Tuning a nanobody against a sugar transporter permease

The target was a sugar ABC transporter permease from Moorena sp. SIO2B7, possibly just one domain of it: MSEAETNIKMIITLQDSELYEHELHEDTQALVNNPMFKEFTEDTASLMTSEQAPEGAKAFGGFLLGMLGAEVSRENLGKVFKFLGDRLGDEQLKMQIETPDGRKLNLEANSKAEFDFLYEKAKDWANTSTEVKE

The starting binder was a 122-residue nanobody, numbered sequentially along its chain: QVQLQESGGGSVQAGGSLTLSCAASGYTFSDYLMGWFRQAPGKENEGVAAISLSGDYATYADSVKGRFTISRDNAKDTVYLRMNSLKPEDTAIYYCASREPGFGRESRYQYWGQGTQVTVSS

Predicted structure:
Amino acid sequence: MSEAETNIKMIITLQDSELYEHELHEDTQALVNNPMFKEFTEDTASLMTSEQAPEGAKAFGGFLLGMLGAEVSRENLGKVFKFLGDRLGDEQLKMQIETPDGRKLNLEANSKAEFDFLYEKAKDWANTSTEVKE
Amino acid sequence: QVQLQESGGGSVQAGGSLTLSCAASGYTFSDYLMGWFRQAPGKENEGVAAISLSGDYATYADSVKGRFTISRDNAKDTVYLRMNSLKPEDTAIYYCASREPGFGRESRYQYWGQGTQVTVSS
């Protein structure tokens, strides 16, 4: 699929100290399989495997606990952020996004209010990055 | 209409055993995470045990580890709590509860039974 070169790469890490590991694993799988999330990520979302482990990640059943990767078009980036923000409760969310030109942004939100603020900053970041040259 | 109905509660002397059952109806049981909770007089509701969709993974509160066992039978739409070596501090109303897996607000326990009393005398 040559069209993937224009997509934003996304890694999402869910953390919730009040959930058991199996609950967090199944909740993460449910996010991957959510019909709206699949639509916005064009069915590219999948659980991350232990071969992809960053330092400190926990494994569960061959997968990294609470971690998924996806590719998102610029048109759908805002929809993904809105989807997550509308549903975010008290859990923690980390997000790494990488533009097609290789620029990376790391976000960490510990509340819905913090996430909503970071969403606006991420939108501004994405809009300014493609037009900085010349 | 979703219904969860606990049974198997009662009075028992310290050191005794009870097995609670929770029969589910009105939904696809195997799609739901199940847990047992309890509330003692004057205390907040606390999680006791939880079990995965397939039944392959179970987790317990520290206070009951080694004494309680949660299991499920997806063919009978039933979850169980086997309670051994019961102590007076286990006295409480026990509730089964279920939820779908989901992100954020969609992951809250949605359905609750009416509860069954467990009383452990010294």
């Amino acid at each position: 699929m040559s069209e993937a070169e224009t997509n934003i790469k996304m890694i999402i890490t869910l953390q919730d100290s009040e959930l058991y590991e199996h609950e967090l694993h199944e909740d993460t799988q449910a996010l991957v399989n959510n019909p709206m999330f699949k639509e916005f990520t064009e069915d590219t979302a999948s659980l991350m495997t232990s071969e992809q482990a960053p330092e400190g990640a926990k494994a569960f059943g061959g997968f990294l606990l609470g971690m998924l990767g996806a590719e998102v078009s610029r048109e759908n980036l805002g929809k993904v952020f809105k989807f997550l923000g509308d549903r975010l409760g008290d859990e923690q969310l980390k997000m790494q996004i990488e533009t097609p030109d290789g620029r990376k942004l790391n976000l960490e939100a510990n509340s819905k209010a913090e996430f909503d603020f970071l969403y606006e900053k991420a939108k501004d970041w994405a809009n300014t990055s493609t037009e900085v040259k010349e | 209409q979703v219904q969860l109905q606990e049974s198997g509660g009662g009075s028992v002397q310290a050191g005794g055993s009870l097995t609670l059952s929770c029969a589910a109806s009105g939904y696809t049981f195997s799609d739901y995470l199940m847990g047992w909770f309890r509330q003692a007089p004057g205390k907040e509701n606390e999680g006791v045990a939880a079990i995965s969709l397939s039944g392959d993974y179970a987790t317990y509160a520290d206070s009951v580890k080694g004494r309680f066992t949660i299991s499920r039978d997806n063919a009978k739409d039933t979850v169980y709590l086997r309670m051994n070596s019961l102590k007076p501090e286990d006295t409480a109303i026990y509730y089964c509860a279920s939820r779908e897996p989901g992100f954020g607000r969609e992951s809250r326990y949605q359905y609750w039974g009416q509860g069954t009393q467990v009383t452990v005398s010294s």

On the target, the site combined an acidic helical stretch (Glu23, Glu26, Asp27), neighboring Tyr20 and His22, and a hydrophobic patch (Leu14, Leu31, Leu84, Leu88, Leu93) beside Arg87. The nanobody approached it mainly through its CDR2 and CDR3 loops. All structures and binding outcomes here were computed, and none was measured. Each mutant was built on the best design so far, called the template, and carried several replacements, so no outcome can be pinned on just one.

With p.Ser52Thr, p.Leu53Tyr and p.Tyr57Phe in CDR2, predicted recognition of the target deteriorated. In the template, these positions had rested against the target's His22, Glu26, and His22 with Phe60, respectively. The mutant had no reliable pose, leaving it unclear whether added bulk or the lost hydroxyl at 57 mattered.

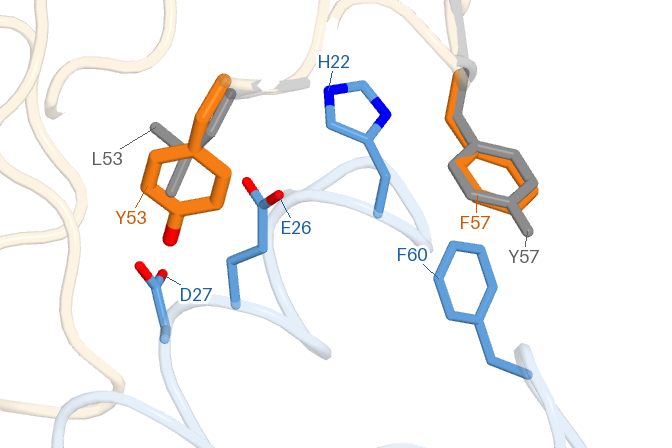
Replacements p.Tyr57Phe and p.Leu53Tyr overlaid on the template's pose near target His22, Glu26 and Phe60, with old side chains gray, new ones orange and target residues blue. Only one of the repeated predictions is pictured each time, with dashes for its possible hydrogen bonds; the text goes by what most predictions agree on, which may be fewer bonds.

Relative to the template, p.Leu33Met in CDR1 with p.Arg99Tyr and p.Gly104Lys in CDR3 was predicted to disfavor complex formation. Leu33 had only grazed the target, but Arg99 had formed salt bridges with its Glu23 and Asp27, and the Gly104 backbone had hydrogen-bonded to its Glu91. No convincing pose emerged, perhaps partly because tyrosine could not supply the lost positive charge.

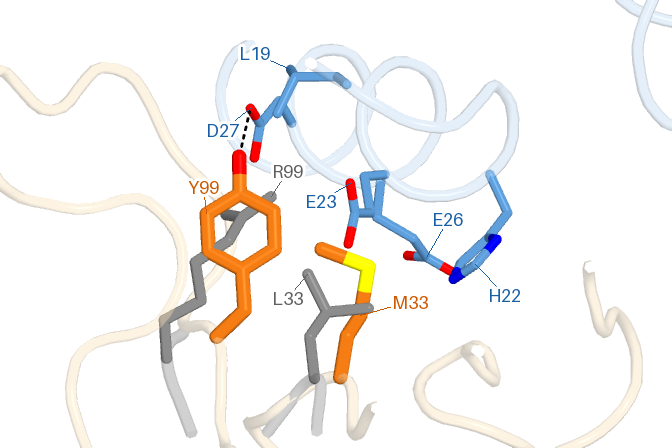
Replacements p.Leu33Met and p.Arg99Tyr near target Glu23, Glu26 and Asp27.

Following p.Leu33Asn, p.Ala50Tyr and p.Ser107Gln, one in each CDR, the binder was expected to bind less tightly. Ala50 had sat against the target's Tyr20, while Leu33 and Ser107 had brushed its Asp27. The mutant could not be placed with confidence; a ring may have been too large for alanine's space.

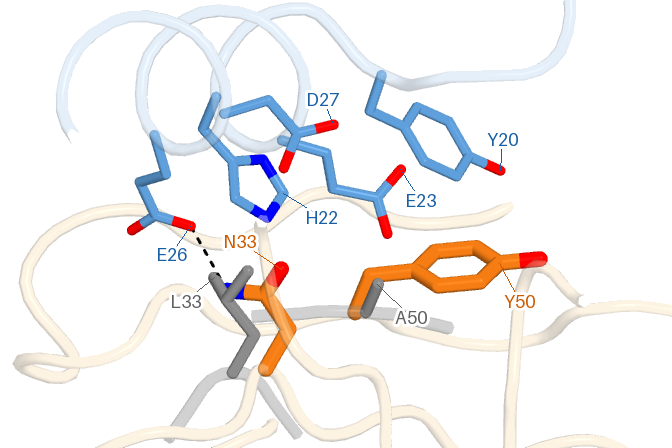
Replacements p.Ala50Tyr and p.Leu33Asn near target Tyr20, His22 and Asp27.

For p.Arg99Leu, p.Phe103Met and p.Arg105Val, all in CDR3, the modelled interface was likely worse than the template's. Phe103 had nestled among the target's leucines, and Arg105 had shared a backbone hydrogen bond with its Arg87. The pose became uncertain, plausibly because the loop gave up both that ring and Arg99's salt bridges.

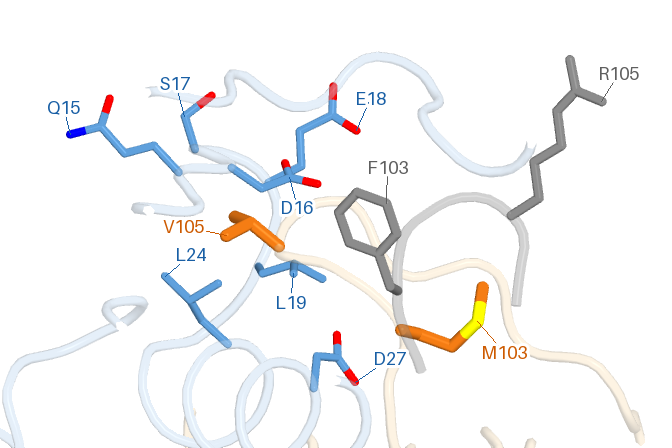
Replacements p.Phe103Met and p.Arg105Val overlaid on the template's pose, with target Asp16, Leu19 and Asp27.

When p.Pro101Tyr, p.Gly102Ser and p.Gly104Leu were made in CDR3, predicted recognition declined. Pro101 had leaned on the target's Glu26, and the glycine backbones had bonded to its Asp27 and Glu91. No dependable pose was found. Proline and glycine have unusual backbone preferences, so the loop may have changed shape.

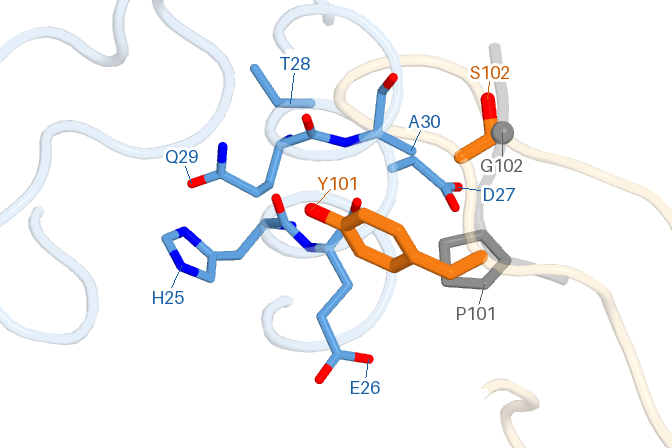
Replacements p.Pro101Tyr and p.Gly102Ser overlaid on the template's pose near target Glu26, Asp27 and Ala30.

Compared with the template, p.Leu33Arg, p.Arg99Thr and p.Gly102Arg strongly favored complex formation in the prediction. Where leucine had hardly made contact, Arg33 formed salt bridges with the target's Glu26 and Asp27, lay against Glu23 and hydrogen-bonded to its backbone. Thr99 made no lasting contact, and Arg102 kept the backbone bond to Asp27.

The binder's unchanged Arg108 now met target Leu19 and paired with Glu23, while Arg105 lost its backbone bond to target Arg87. The acidic helix thus appeared better served from positions 33 and 108 than from 99. This mutant became the template.

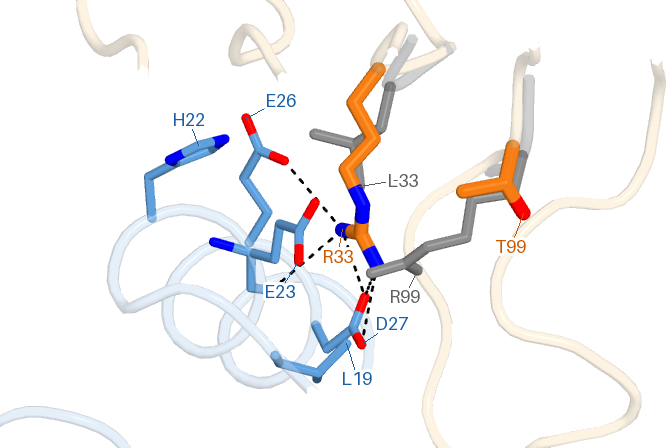
Replacements p.Leu33Arg and p.Arg99Thr near target Glu23, Glu26 and Asp27.

After p.Arg33Ser, p.Tyr57Phe and p.Arg108Thr, the binder was predicted to bind far less tightly. Both arginines facing the acidic helix were gone, including Arg108's contacts with the target's Glu18, Leu19 and Tyr20. No credible pose remained, probably because short, neutral side chains could neither reach nor pair with the carboxylates.

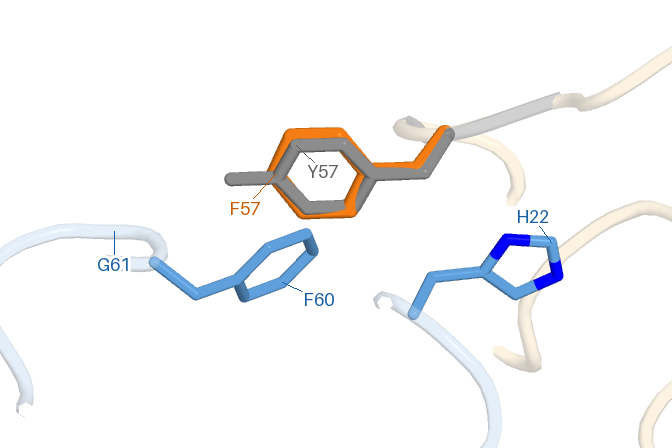
Replacement p.Tyr57Phe overlaid on the template's pose near target His22 and Phe60.

The computed interface for p.Ser52Asn, p.Arg102His and p.Phe103Ser was likely much worse than the template's. Ser52 had touched the target's His22, and Arg102 had held its Asp27 through the backbone. The pose was unresolved, but serine could hardly have covered the leucine patch as Phe103 had.

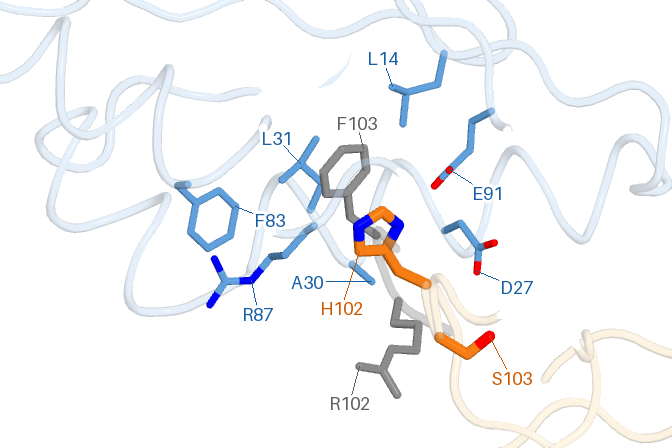
Replacements p.Phe103Ser and p.Arg102His overlaid on the template's pose near target Leu14, Asp27 and Leu31.

Once p.Arg33His, p.Ala58Thr and p.Pro101Phe were introduced, predicted recognition deteriorated sharply. Ala58, in CDR2, had made no steady contact, whereas Arg33 and Pro101 had both engaged the target's Glu26. The mutant had no trustworthy pose. Histidine, shorter and mostly uncharged, was presumably a poor stand-in for arginine.

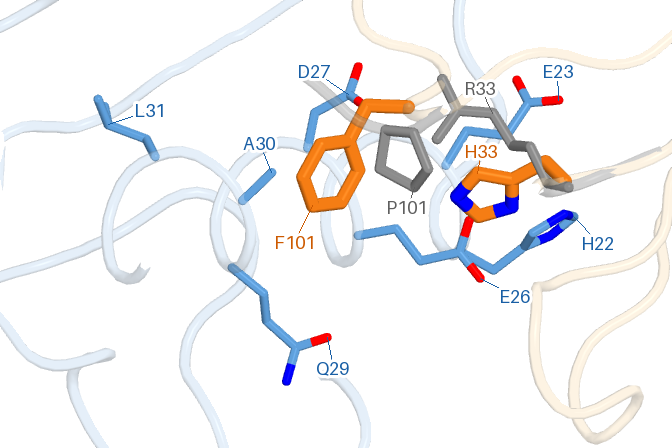
Replacements p.Arg33His and p.Pro101Phe overlaid on the template's pose near target Glu23, Glu26 and Asp27.

Against the template, p.Thr59Ala, p.Phe103Ser and p.Arg105Ser were predicted to disfavor the complex heavily. In CDR2, Ala59 still touched the target's Tyr20 but lacked threonine's hydrogen bond to His22. Ser103 only skimmed the patch that phenylalanine had filled, and position 105 remained a marginal contact. Lost hydrophobic burial and the missing hydrogen bond were the likeliest costs.

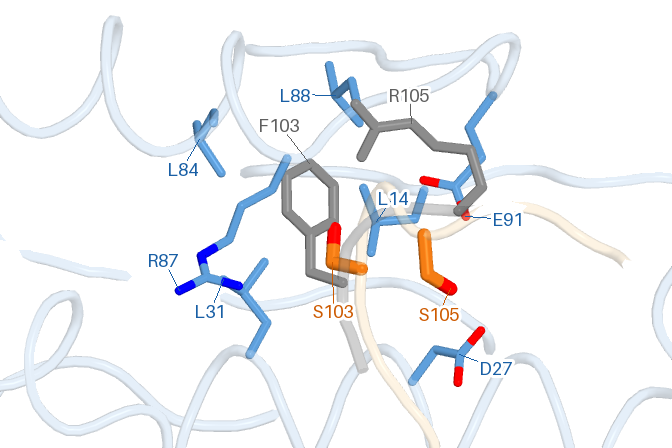
Replacements p.Phe103Ser and p.Arg105Ser near target Leu14, Leu31 and Arg87.

Following p.Arg33His, p.Arg102Gly and p.Phe103Trp, expected binding was far weaker, and no pose was assigned with confidence. Arg33's salt bridges were again at stake, and glycine may have loosened the loop at the target's Asp27. Tryptophan might have been oversized for the leucine patch, though this mutant could not establish that.

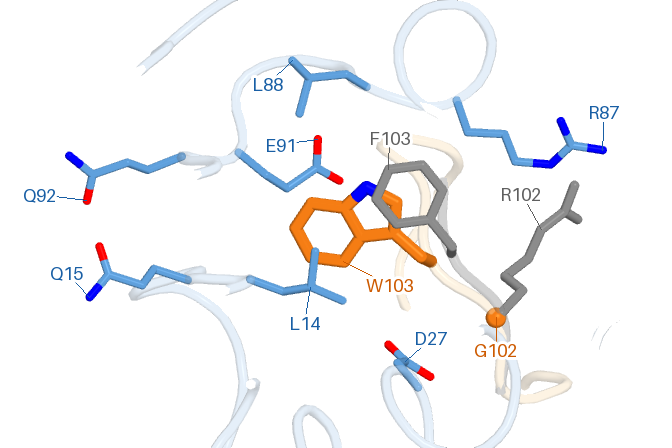
Replacements p.Phe103Trp and p.Arg102Gly near target Leu14, Asp27 and Arg87.

With p.Tyr57Asn, p.Phe103Tyr and p.Glu106His, the predicted interface was likely better than the template's. Tyr103 kept phenylalanine's packing, added contact with the target's Glu91 and hydrogen-bonded to the backbone of its Leu84. In CDR3, His106 settled against target Gly89, whereas Glu106 had by then lacked a stable partner. Asn57 retained target His22 but let go of Phe60. A ring that fitted the patch and offered a hydroxyl plausibly helped, and all three replacements passed into the template.

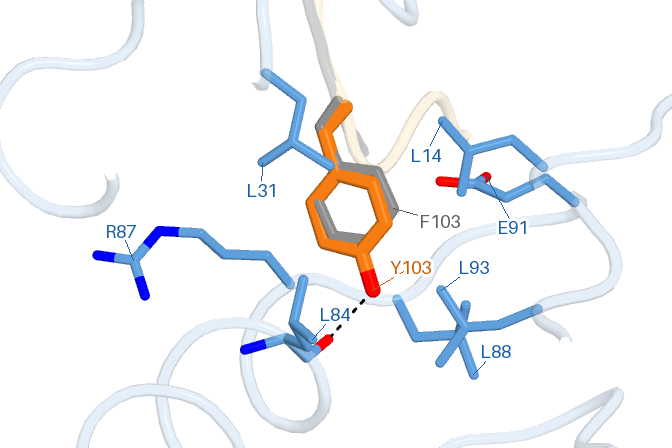
Replacement p.Phe103Tyr among target Leu14, Leu31, Leu84, Leu88 and Glu91.

When p.Asn57Asp, p.Thr59Ser and p.Tyr103Glu were made, modelled recognition fell steeply. Asp57 touched the target's His22 and Phe60, and Ser59 preserved threonine's contacts. Glu103, however, left the leucines for the target's Ala30, Asn34 and Arg87. The binder's Ser52, Pro101 and Gly104 lost their contacts, though His106 gained a backbone bond to target Glu91. Even a salt bridge with Arg87 apparently could not repay the lost hydrophobic packing.

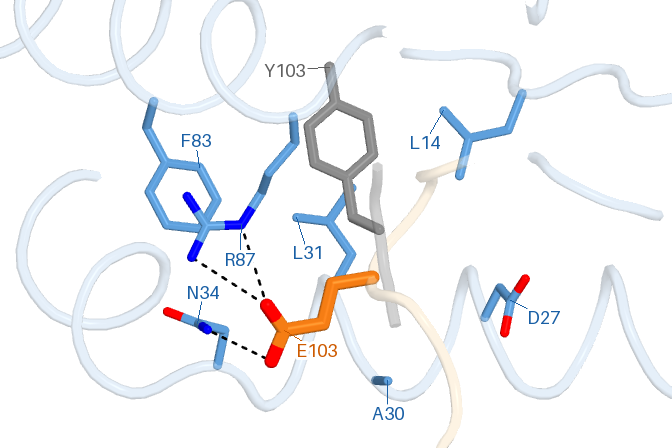
Replacement p.Tyr103Glu near target Ala30, Asn34 and Arg87.

Relative to the template, p.Asn57Thr, p.Thr59Gln and p.Tyr103Leu disfavored the predicted complex. Thr57 stayed on the target's His22, while Gln59 touched Tyr20 and His22 without threonine's hydrogen bond. Leu103 reached only target Leu14 and Arg87, suggesting that hydrophobicity without a ring's breadth was insufficient. The binder's Gly104 gained a backbone bond to Arg87, and its Arg105 lost one to target Asp90.

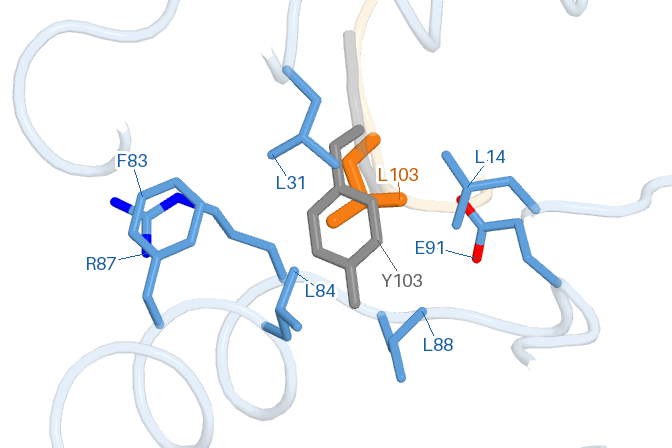
Replacement p.Tyr103Leu near target Leu14, Leu31, Leu84 and Arg87.

After p.Arg33Ile, p.Gly104Leu and p.Arg108Lys, the binder was expected to bind much less tightly, and its placement was uncertain. Isoleucine could not form Arg33's salt bridges, and leucine may have strained the backbone where Gly104 had met the target's Glu91. Lysine kept the charge that had paired with target Glu23, but its own effect could not be separated.

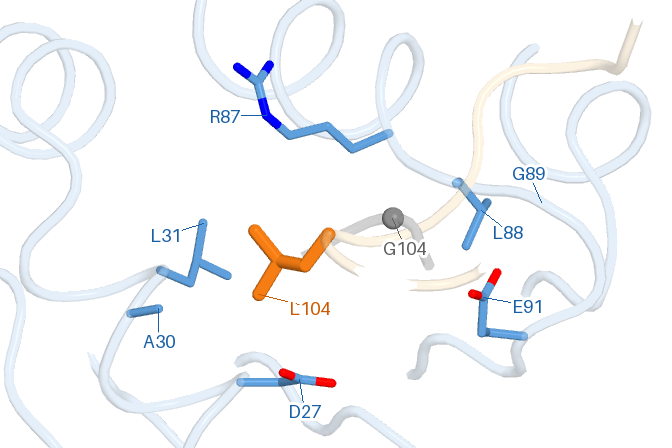
Replacement p.Gly104Leu near target Arg87, Leu88 and Glu91.

For p.Ser52Trp, p.Thr59Ile and p.Arg105Tyr, the computed interface was likely far worse, with no reliable pose. In this template, Arg105 had paired with the target's Asp16, touched Leu19 and made backbone bonds to Asp90 and Glu91. Tyrosine lacked its charge, isoleucine lacked Thr59's hydroxyl, and tryptophan may have crowded target His22.

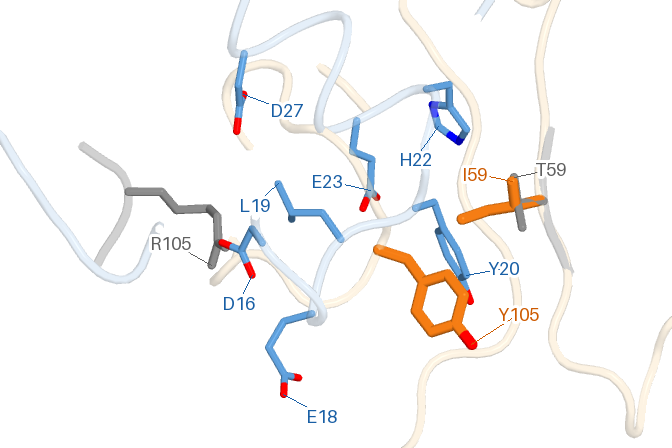
Replacements p.Arg105Tyr and p.Thr59Ile overlaid on the template's pose near target Asp16, Leu19, Tyr20 and His22.

The best design carried p.Leu33Arg, p.Tyr57Asn, p.Arg99Thr, p.Gly102Arg, p.Phe103Tyr and p.Glu106His. It was predicted to be far better than the start, with moderate confidence in its interface.

Its sequence was: QVQLQESGGGSVQAGGSLTLSCAASGYTFSDYRMGWFRQAPGKENEGVAAISLSGDNATYADSVKGRFTISRDNAKDTVYLRMNSLKPEDTAIYYCASTEPRYGRHSRYQYWGQGTQVTVSS

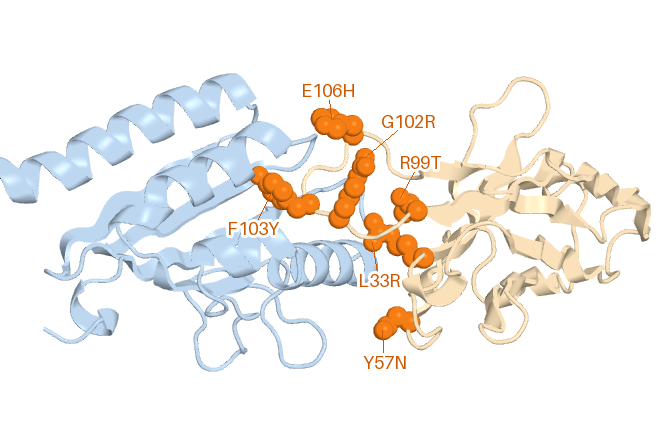
The final complex, with the target pale blue, the binder pale orange and side chains that differ from the start as orange spheres.

Overall, the predictions favored long, positive side chains facing this target's acids: binder Arg33 at Glu26 and Asp27, Arg108 at Glu23, and Arg105 at Asp16. For the leucine patch they favored a six-membered aromatic ring at binder position 103, with tyrosine also bonding to the backbone. Around target Tyr20 and His22, the favored design kept compact residues at 50, 52 and 57 and a hydrogen-bonding threonine at 59, while Pro101 and Gly104 stayed in CDR3. As far as combined replacements could show, the things to avoid were removing the charge at 33, putting small, acidic or aliphatic side chains at 103, and adding bulk at 50, 52, 101 or 104.